Side-chain changes in a minibinder directed at polyglycerol phosphate synthase

The target is polyglycerol phosphate synthase from Comamonas, or possibly one domain of it.

Target sequence: MGLNREVYALTSDEKGEFLPVKKPSAVHLAWGDTSGLPDKLMLVVAESWGKSKDEKIVSHEISSLVQSKNISNLKIGNVSSGGATIYGEFRELCGIVPTKLKFRKVNKEDLIGCLPNDLMANGYKTVSLHGAHGTMYDRMTWYPLVGIQKMLFKENLPFDKTKECYSFPGYCDRYLFEHALHELKSVPKVLLYWMSLNSHTPYDKRDISFYDEAICKNGLGENYSEQLCVYHQLHYQFFKELEKMTHDPALKGMEVIVVGDHAPIFNDEESREKFEKNQVSSISFSVK

Starting binder sequence: MSLQDELVEEFVIMFKELKKEIDPKDEDKQLKKYARKFVSEATPIDNFEEFLKEVVKKAKERL

Predicted starting complex, target first:
């Protein structure tokens, strides 16, 4: 290998701390003009939610939303991606890409134009939710700079060892829906930004409450690894719980974006080849 | 500074704080879990496991 991949990825465009994205984000496509948005907004950056080349598994994965009588204007799409989780967050929150990984001393002027800052200027309360420690990539430091007023991380969520993920030391997403709903109901105008957690490698079957082999058999057919199936089950579970949450009448009119951060990591080539390398899935809808 | 060197530096800084809350007997297991998450949040998919092993090795040398 001539060039180190990480050096090559950084050195080709490194000029400062951030550069604008070259292709529109899911937030830009759906909420590019913030002046007309409804009172309640939910943005989910879904951990490892890649763009599958197989539309059949995608259909099953999001079936709870597709079949829901409680949502409208369901749009299924994709956006360009580059890098991993943290790059997906900056892409969606701010339309930018970082050139360095040191966020303790970011220039806040580079972040003033981010979605949460814009919404805060228009009277929204802005809340973030992430099941892991906020010290990861200095999120506790830079989230306020993008305009997050209230941050919920593992450190300040109620301690409950039974709600921790098997795959990673943090609170699993299925246990965070009650907190998401609480914050969305707390004031009339609110943005909830949720960086999800447990659909992350290694994909752990124990983080799934209702494993349904039929999703994988019907959606993937034959010849799939257990890891690929667990991966799709984790996303299915998130969408099922999300649909269930939309039944709260306080959420009527809420607009939701769910967008992947990057393609999933798998040890086997067969699983990796099932996903687009430079795209992630996106979905948007309104709650009835 | 290379991406690998940058990740090791930032991970060590972060993990020194986190390990204060980790049972010493679980420290190695937790280090590997946190490193996996940390590296996956910043690195391309290809060669991930090999890259992660190097980051863990270098981080342990500094911890």
């Amino acid at each position: 290998m001539g060039l180190n991949r990480e050096v090559y990825a950084l050195t080709s465009d490194e000029k400062g701390e951030f550069l604008p994205v070259k292709k529109p984000s899911a937030v830009h496509l759906a909420w590019g003009d913030t002046s007309g948005l409804p009172d309640k907004l939910m943005l989910v950056v879904a951990e490892s939610w890649g763009k599958s080349k197989d539309e059949k598994i995608v259909s099953h994965e999001i079936s709870s939303l597709v079949q829901s009588k409680n949502i409208s204007n369901l749009k299924i799409g994709n956006v360009s991606s580059g890098g991993a989780t943290i790059y997906g967050e900056f892409r969606e929150l701010c339309g930018i890409v970082p050139t360095k990984l040191k966020f303790r001393k970011v220039n806040k002027e580079d972040l003033i134009g981010c979605l949460p800052n814009d919404l805060m200027a228009n009277g929204y309360k802005t809340v973030s939710l992430h099941g892991a420690h906020g010290t990861m990539y200095d999120r506790m430091t830079w989230y306020p700079l993008v305009g997050i007023q209230k941050m919920l991380f593992k450190e300040n969520l109620p301690f409950d060892k039974t709600k921790e993920c098997y795959s990673f030391p943090g609170y699993c997403d299925r246990y965070l829906f009650e907190h998401a709903l609480h914050e969305l109901k707390s004031v009339p105008k609110v943005l909830l930004y949720w960086m999800s957690l447990n659909s992350h490698t290694p994909y752990d079957k124990r983080d799934i409450s209702f494993y349904d082999e039929a999703i994988c058999k019907n959606g993937l057919g034959e010849n799939y690894s257990e890891q690929l199936c667990v991966y799709h089950q984790l996303h299915y579970q998130f969408f099922k719980e999300l649909e269930k949450m939309t039944h709260d009448p306080a959420l009527k009119g809420m607009e939701v974006i769910v967008v992947g951060d990057h393609a999933p990591i798998f040890n086997d080539e067969e699983s990796r080849e099932k996903f687009e390398k430079n795209q992630v899935s996106s979905i948007s809808f309104s709650v009835k | 500074m290379s991406l690998q060197d940058e990740l090791v530096e930032e991970f060590v800084i972060m993990f020194k704080e986190l390990k204060k809350e980790i049972d010493p007997k679980d420290e190695d297991k937790q280090l590997k879990k946190y490193a996996r998450k940390f590296v996956s949040e910043a690195t391309p998919i290809d060669n991930f496991e090999e890259f992660l092993k190097e980051v863990v090795k270098k981080a342990k040398e500094r911890l």

All structures and effects on binding described here are computed, and none has been tested by experiment.

The first variant changes the starting binder from S to M at position 2, E to D at position 10 and R to V at position 36. Predicted binding falls below that of the starting design, which remains the template, the best design so far. The variant has no reliable pose. In the template, E10 forms a salt bridge with target R104 and R36 rests on target P202, so shorter side chains may fall short of both partners.

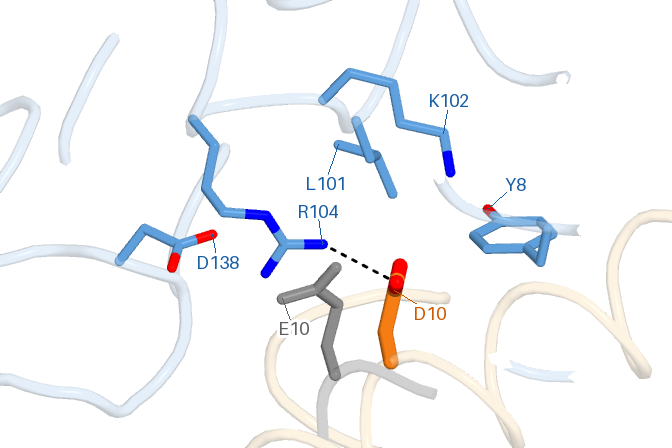
E to D at position 10 near target R104 and D138, with the old side chain in gray, the new one in orange and target residues in blue. Only one of the repeated predictions is pictured each time, with dashes for its possible hydrogen bonds; the text follows the consensus of the predictions, so the two can differ.

Where K goes to R at position 37 and F to D at position 38, both in helix 2, predicted affinity drops sharply. The template stands. Its K37 pairs with target E47 and its F38 lies against target M136 and Y137. The variant cannot be placed with confidence, but a carboxylate is probably a poor substitute for a ring on this largely nonpolar surface.

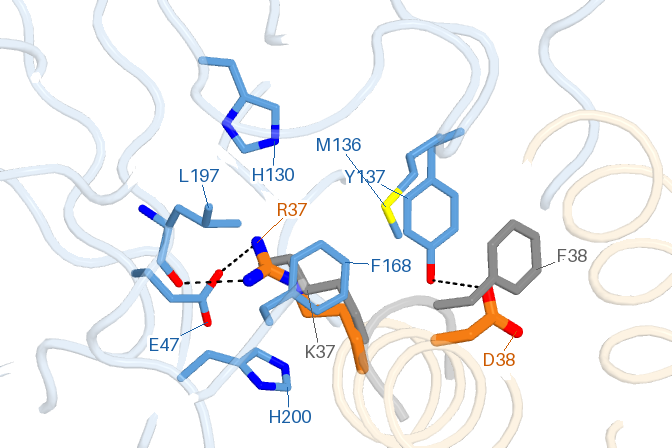
K to R at position 37 and F to D at position 38, with target E47, M136 and Y137.

Owing to V to Y at position 39 and D to Y at position 46, the modeled complex weakens greatly, and both changes are dropped. Neither original residue touches the target consistently and the variant's pose is uncertain, so the contacts offer no explanation.

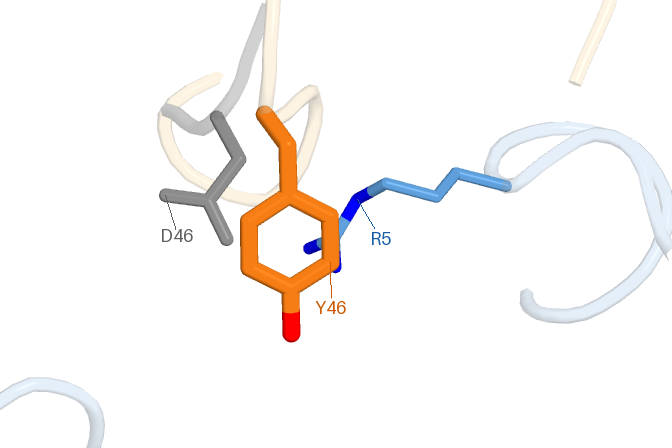
D to Y at position 46, superposed on the template's pose, with target R5.

The model indicates that M to A at position 14, with K to E at position 29, strengthens the interface. This variant becomes the template. In helix 1, M14 packs against target T135 and M136, whereas A14 only grazes T135. Position 29 has no lasting contact in either form. The contacts do not explain the gain, although the long methionine is evidently dispensable.

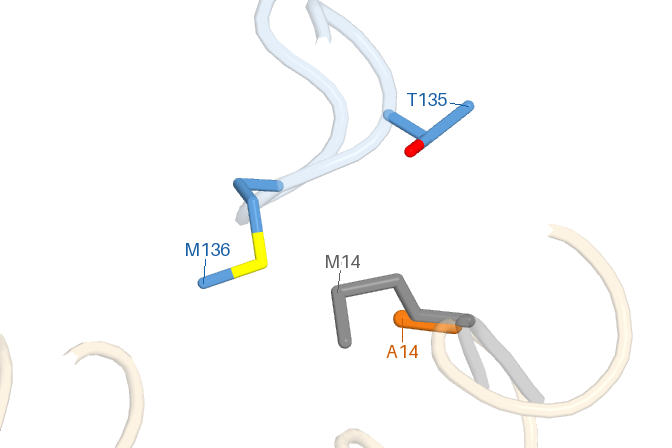
M to A at position 14, with target T135 and M136.

In the variant with L to Y at position 7, F to W at position 38 and A to I at position 42, the predicted hold on the target is much weaker. The template is kept. Its L7 meets target L101, while F38 and A42 both meet target Y137. No dependable pose emerges, and enlarging these side chains together may overfill a close-fitting surface.

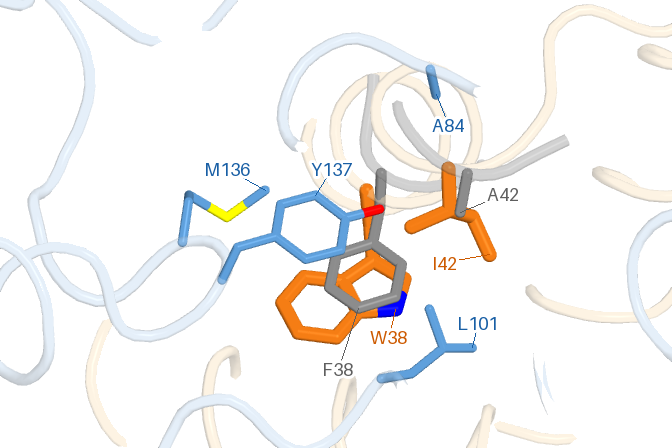
F to W at position 38 and A to I at position 42, with target L101, M136 and Y137.

Modeling of K to L at position 37 and P to V at position 44 places the variant far above the template, which it replaces. L37 gives up the lysine's salt bridge to target E47 and its contact with F168, but keeps M136 and H200 and adds P169. In the loop after helix 2, V44 packs against target A84, H262 and I265, where proline had no stable contact. Binder I13 also gains contact with target R104. Leucine may suit its largely nonpolar surroundings better than a charge that must shed water, and valine adds packing, but their contributions cannot be separated.

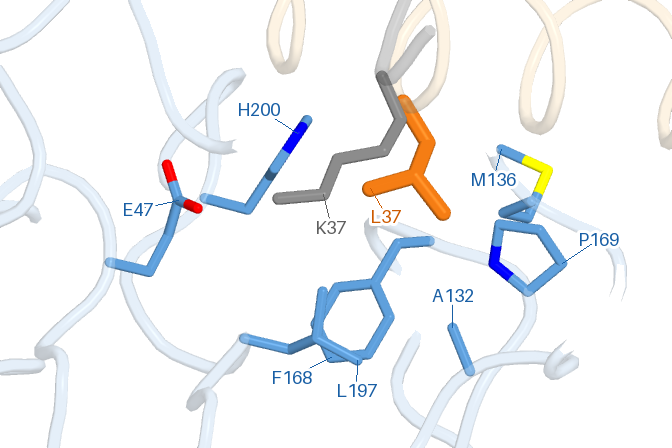
K to L at position 37, with target E47, M136, F168, P169 and H200.

Where E goes to N at position 10 and E to T at position 49, computed affinity falls steeply, so the template is retained. N10 hydrogen-bonds to the backbone of target L101 but loses the glutamate's salt bridge with R104 and its packing on K102. In helix 3, T49 scarcely reaches target N267, against which E49 rests. A new salt bridge from binder E9 to target K102 appears not to compensate.

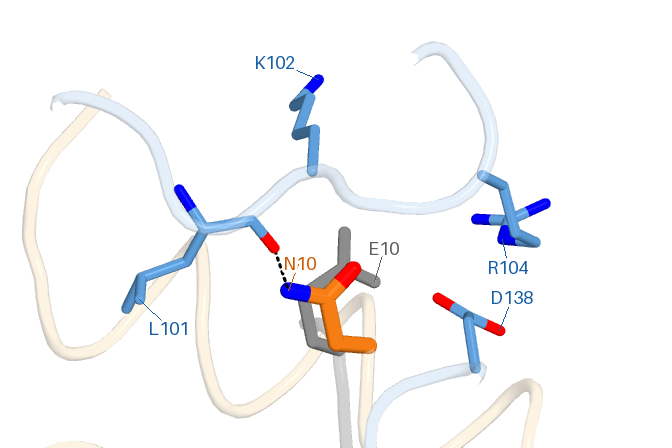
E to N at position 10, with target L101, K102, R104 and D138.

With E to L at position 17 and F to Y at position 48, the complex is predicted to weaken markedly. Neither change is kept. Binder position 17 loses only a marginal contact with target T135, and Y48 packs against target I265 as F48 does. Elsewhere, binder R36 loses its hydrogen bond to target T201. The added hydroxyl may be unwelcome beside an isoleucine, but these small differences explain little of so large a loss.

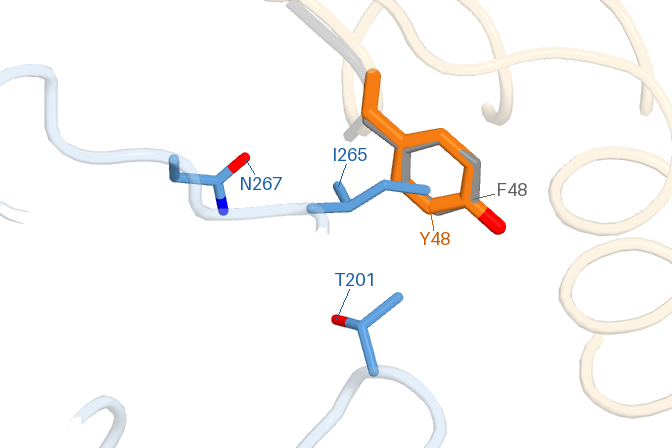
F to Y at position 48, with target T201, I265 and N267.

According to the model, K to M at position 33, F to Y at position 38 and A to M at position 42 greatly weaken the interface. The template stays. M33 packs against target F168 and P169 but lacks the lysine's hydrogen bond to the Y166 backbone. Y38 keeps the contacts of F38, and M42 extends to target F103. Binder E6 and R36 lose their hydrogen bonds to target L101 and T201, which suggests that the extra bulk shifts the binder.

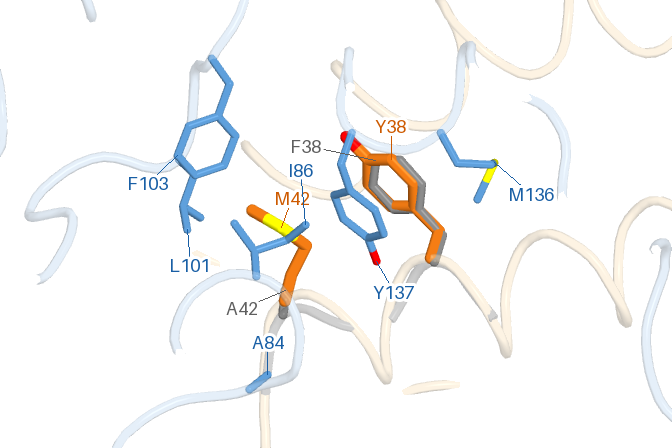
F to Y at position 38 and A to M at position 42, with target L101, F103, M136 and Y137.

In the variant with K to V at position 33 and F to E at position 38, the expected hold is far weaker, and the template is unchanged. The pose is unresolved. Valine has no amine to offer the backbone of target Y166, and glutamate, like aspartate earlier, would put a charge where the binder's ring covers target M136 and Y137.

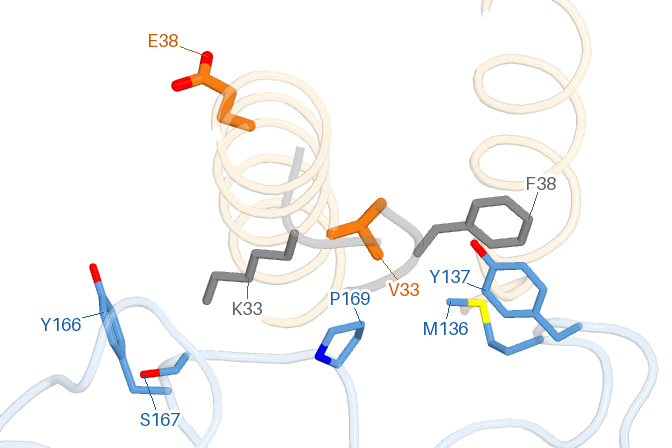
K to V at position 33 and F to E at position 38, superposed on the template's pose, with target M136, Y137 and Y166.

Evaluation of L to V at position 3, E to R at position 6 and N to L at position 47 puts predicted binding far below that of the template, which is kept. There, L3 packs against target R5, E6 forms a salt bridge with R5 and a hydrogen bond to the L101 backbone, and N47 has no regular partner. The variant has no trustworthy pose, but reversing the charge beside target R5 is a plausible cause.

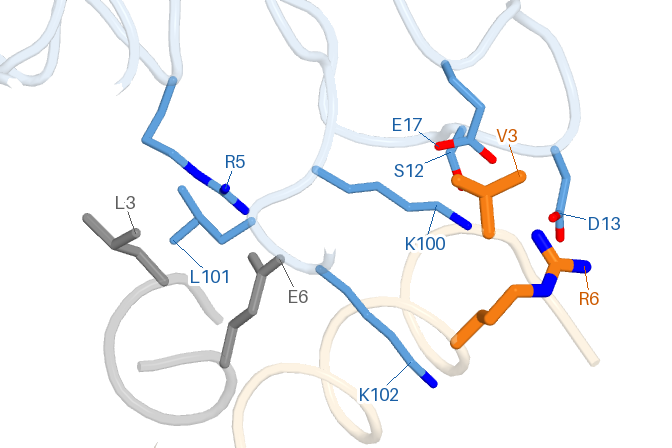
L to V at position 3 and E to R at position 6, superposed on the template's pose, with target R5, K100 and L101.

Where V goes to R at position 44 and E to R at position 49, predicted affinity declines severely, and the variant is set aside. It cannot be positioned reliably. A long, charged arginine probably fits poorly where V44 sits against target A84, H262 and I265, though replacing E49 beside target N267 may also matter.

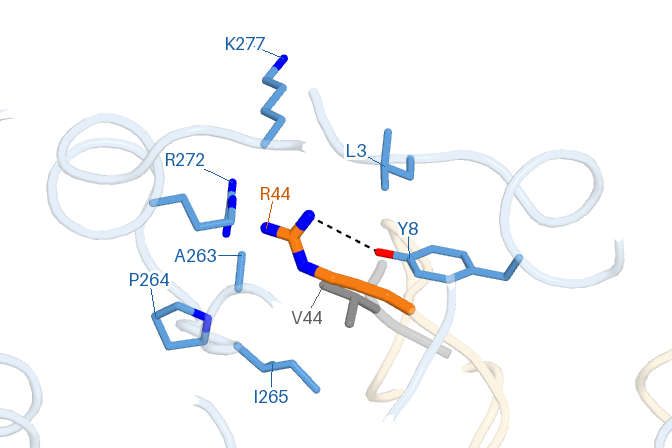
V to R at position 44, with target A263, P264, I265 and R272.

Owing to E to Q at position 41, A to G at position 42 and I to V at position 45, the modeled complex strengthens. All three changes enter the template. Q41 keeps the backbone hydrogen bonds to target T85 and I86, and exchanges a salt bridge with R139 for a hydrogen bond. G42 gives up the alanine's packing against target L101 and Y137 and forms a backbone hydrogen bond to Y137, perhaps because the end of helix 2 can now approach more closely. Position 45 has no persistent contact before or after.

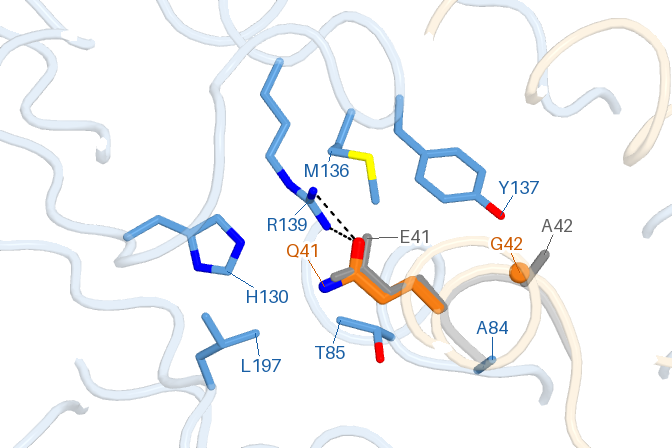
E to Q at position 41 and A to G at position 42, with target T85, Y137 and R139.

The model suggests that L to F at position 18, S to N at position 40 and F to M at position 48 substantially weaken the interface. None is carried forward. F18 adds target M136 to its contact with H133, and N40 keeps H200 while adding a hydrogen bond to the T201 backbone. However, M48 only brushes target I265, and binder Y34 loses its packing on target M136. The new contacts may come at the expense of more useful ones.

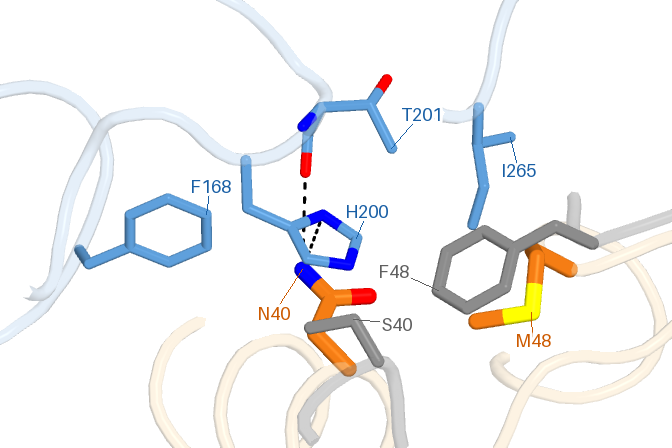
S to N at position 40 and F to M at position 48, with target H200, T201 and I265.

In the variant with K to A at position 33 and G to S at position 42, the computed hold is much weaker, leaving the template in place. A33 touches target P169 but loses the hydrogen bond to the Y166 backbone. S42 packs against and hydrogen-bonds to target Y137, in place of the glycine's backbone bond. Either the missing lysine or the added side chain could be responsible.

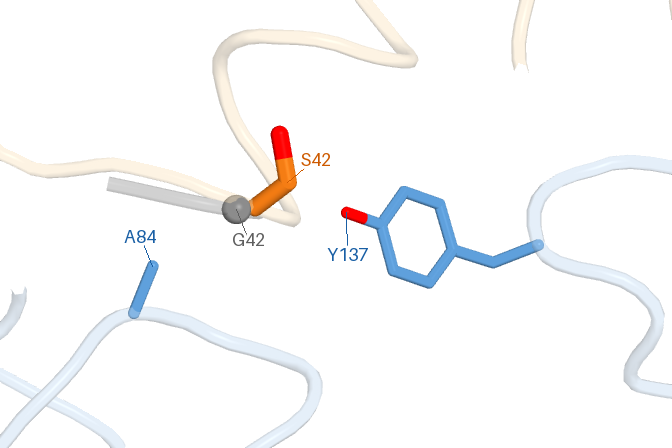
G to S at position 42, with target A84 and Y137.

Modeling of S to M at position 2, E to Q at position 10 and D to E at position 46 places the variant below the template, which is retained. Position 2 stays clear of the target. Q10 still packs against target K102 but loses the salt bridge with R104. In this template the loop residue D46 pairs with target R272, a contact that E46 does not keep despite its equal charge. These lost ion pairs are the likely cost.

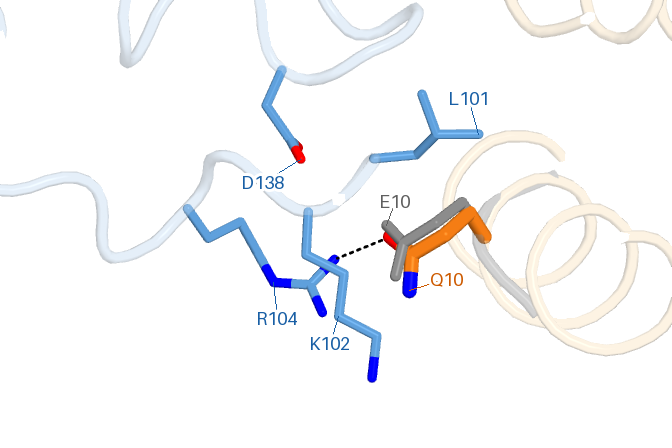
E to Q at position 10, with target K102, R104 and D138.

Where Q goes to E at position 4, Q to M at position 30 and Q to E at position 41, predicted affinity is essentially preserved. The template is not replaced. Position 4 remains out of contact, and position 30 still only skims target P169. E41 restores the salt bridge to target R139 and keeps the backbone bonds. The earlier gain therefore probably owes more to G42 or V45 than to Q41.

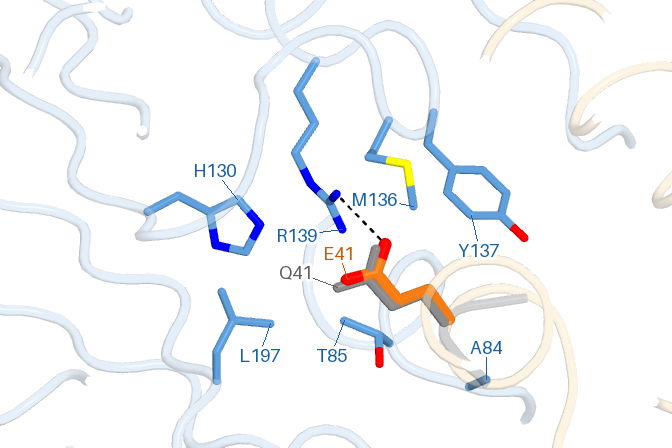
Q to E at position 41, with target T85, Y137 and R139.

The best design is thus the template carrying A14, E29, L37, Q41, G42, V44 and V45. Its interface is modeled with confidence, and it is predicted to bind far better than the starting design.

Final binder sequence: MSLQDELVEEFVIAFKELKKEIDPKDEDEQLKKYARLFVSQGTVVDNFEEFLKEVVKKAKERL

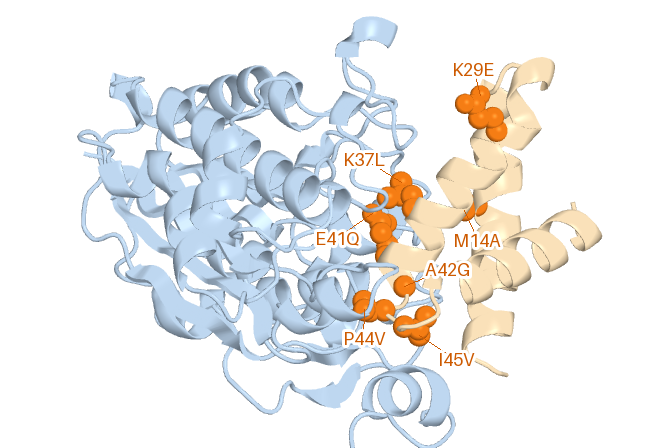
The final complex, with the target in pale blue, the binder in pale orange and side chains that differ from the start as orange spheres.

Since every variant combines changes, preferences at single positions are inferences. The predictions favor a compact, largely nonpolar core on helix 2 and the following loop: leucine at binder position 37 against target M136, L197 and H200, phenylalanine at 38 against M136 and Y137, glycine at 42 beside Y137, and valine at 44 against A84 and H262. Position 41 binds target T85 and I86 through its backbone and accepts glutamine or glutamate facing R139. In helix 3, phenylalanine is favored at 48 against target I265.

Around this core, the predictions favor polar side chains of the right length and charge: binder E6 at the backbone of target L101, E10 at R104, K33 at the Y166 backbone, S40 at H200 and D46 at R272. They argue against charged or larger residues at binder position 38, anything bigger than alanine at 42, arginine at 44, and removal of the acids at 6 and 10 or the lysine at 33.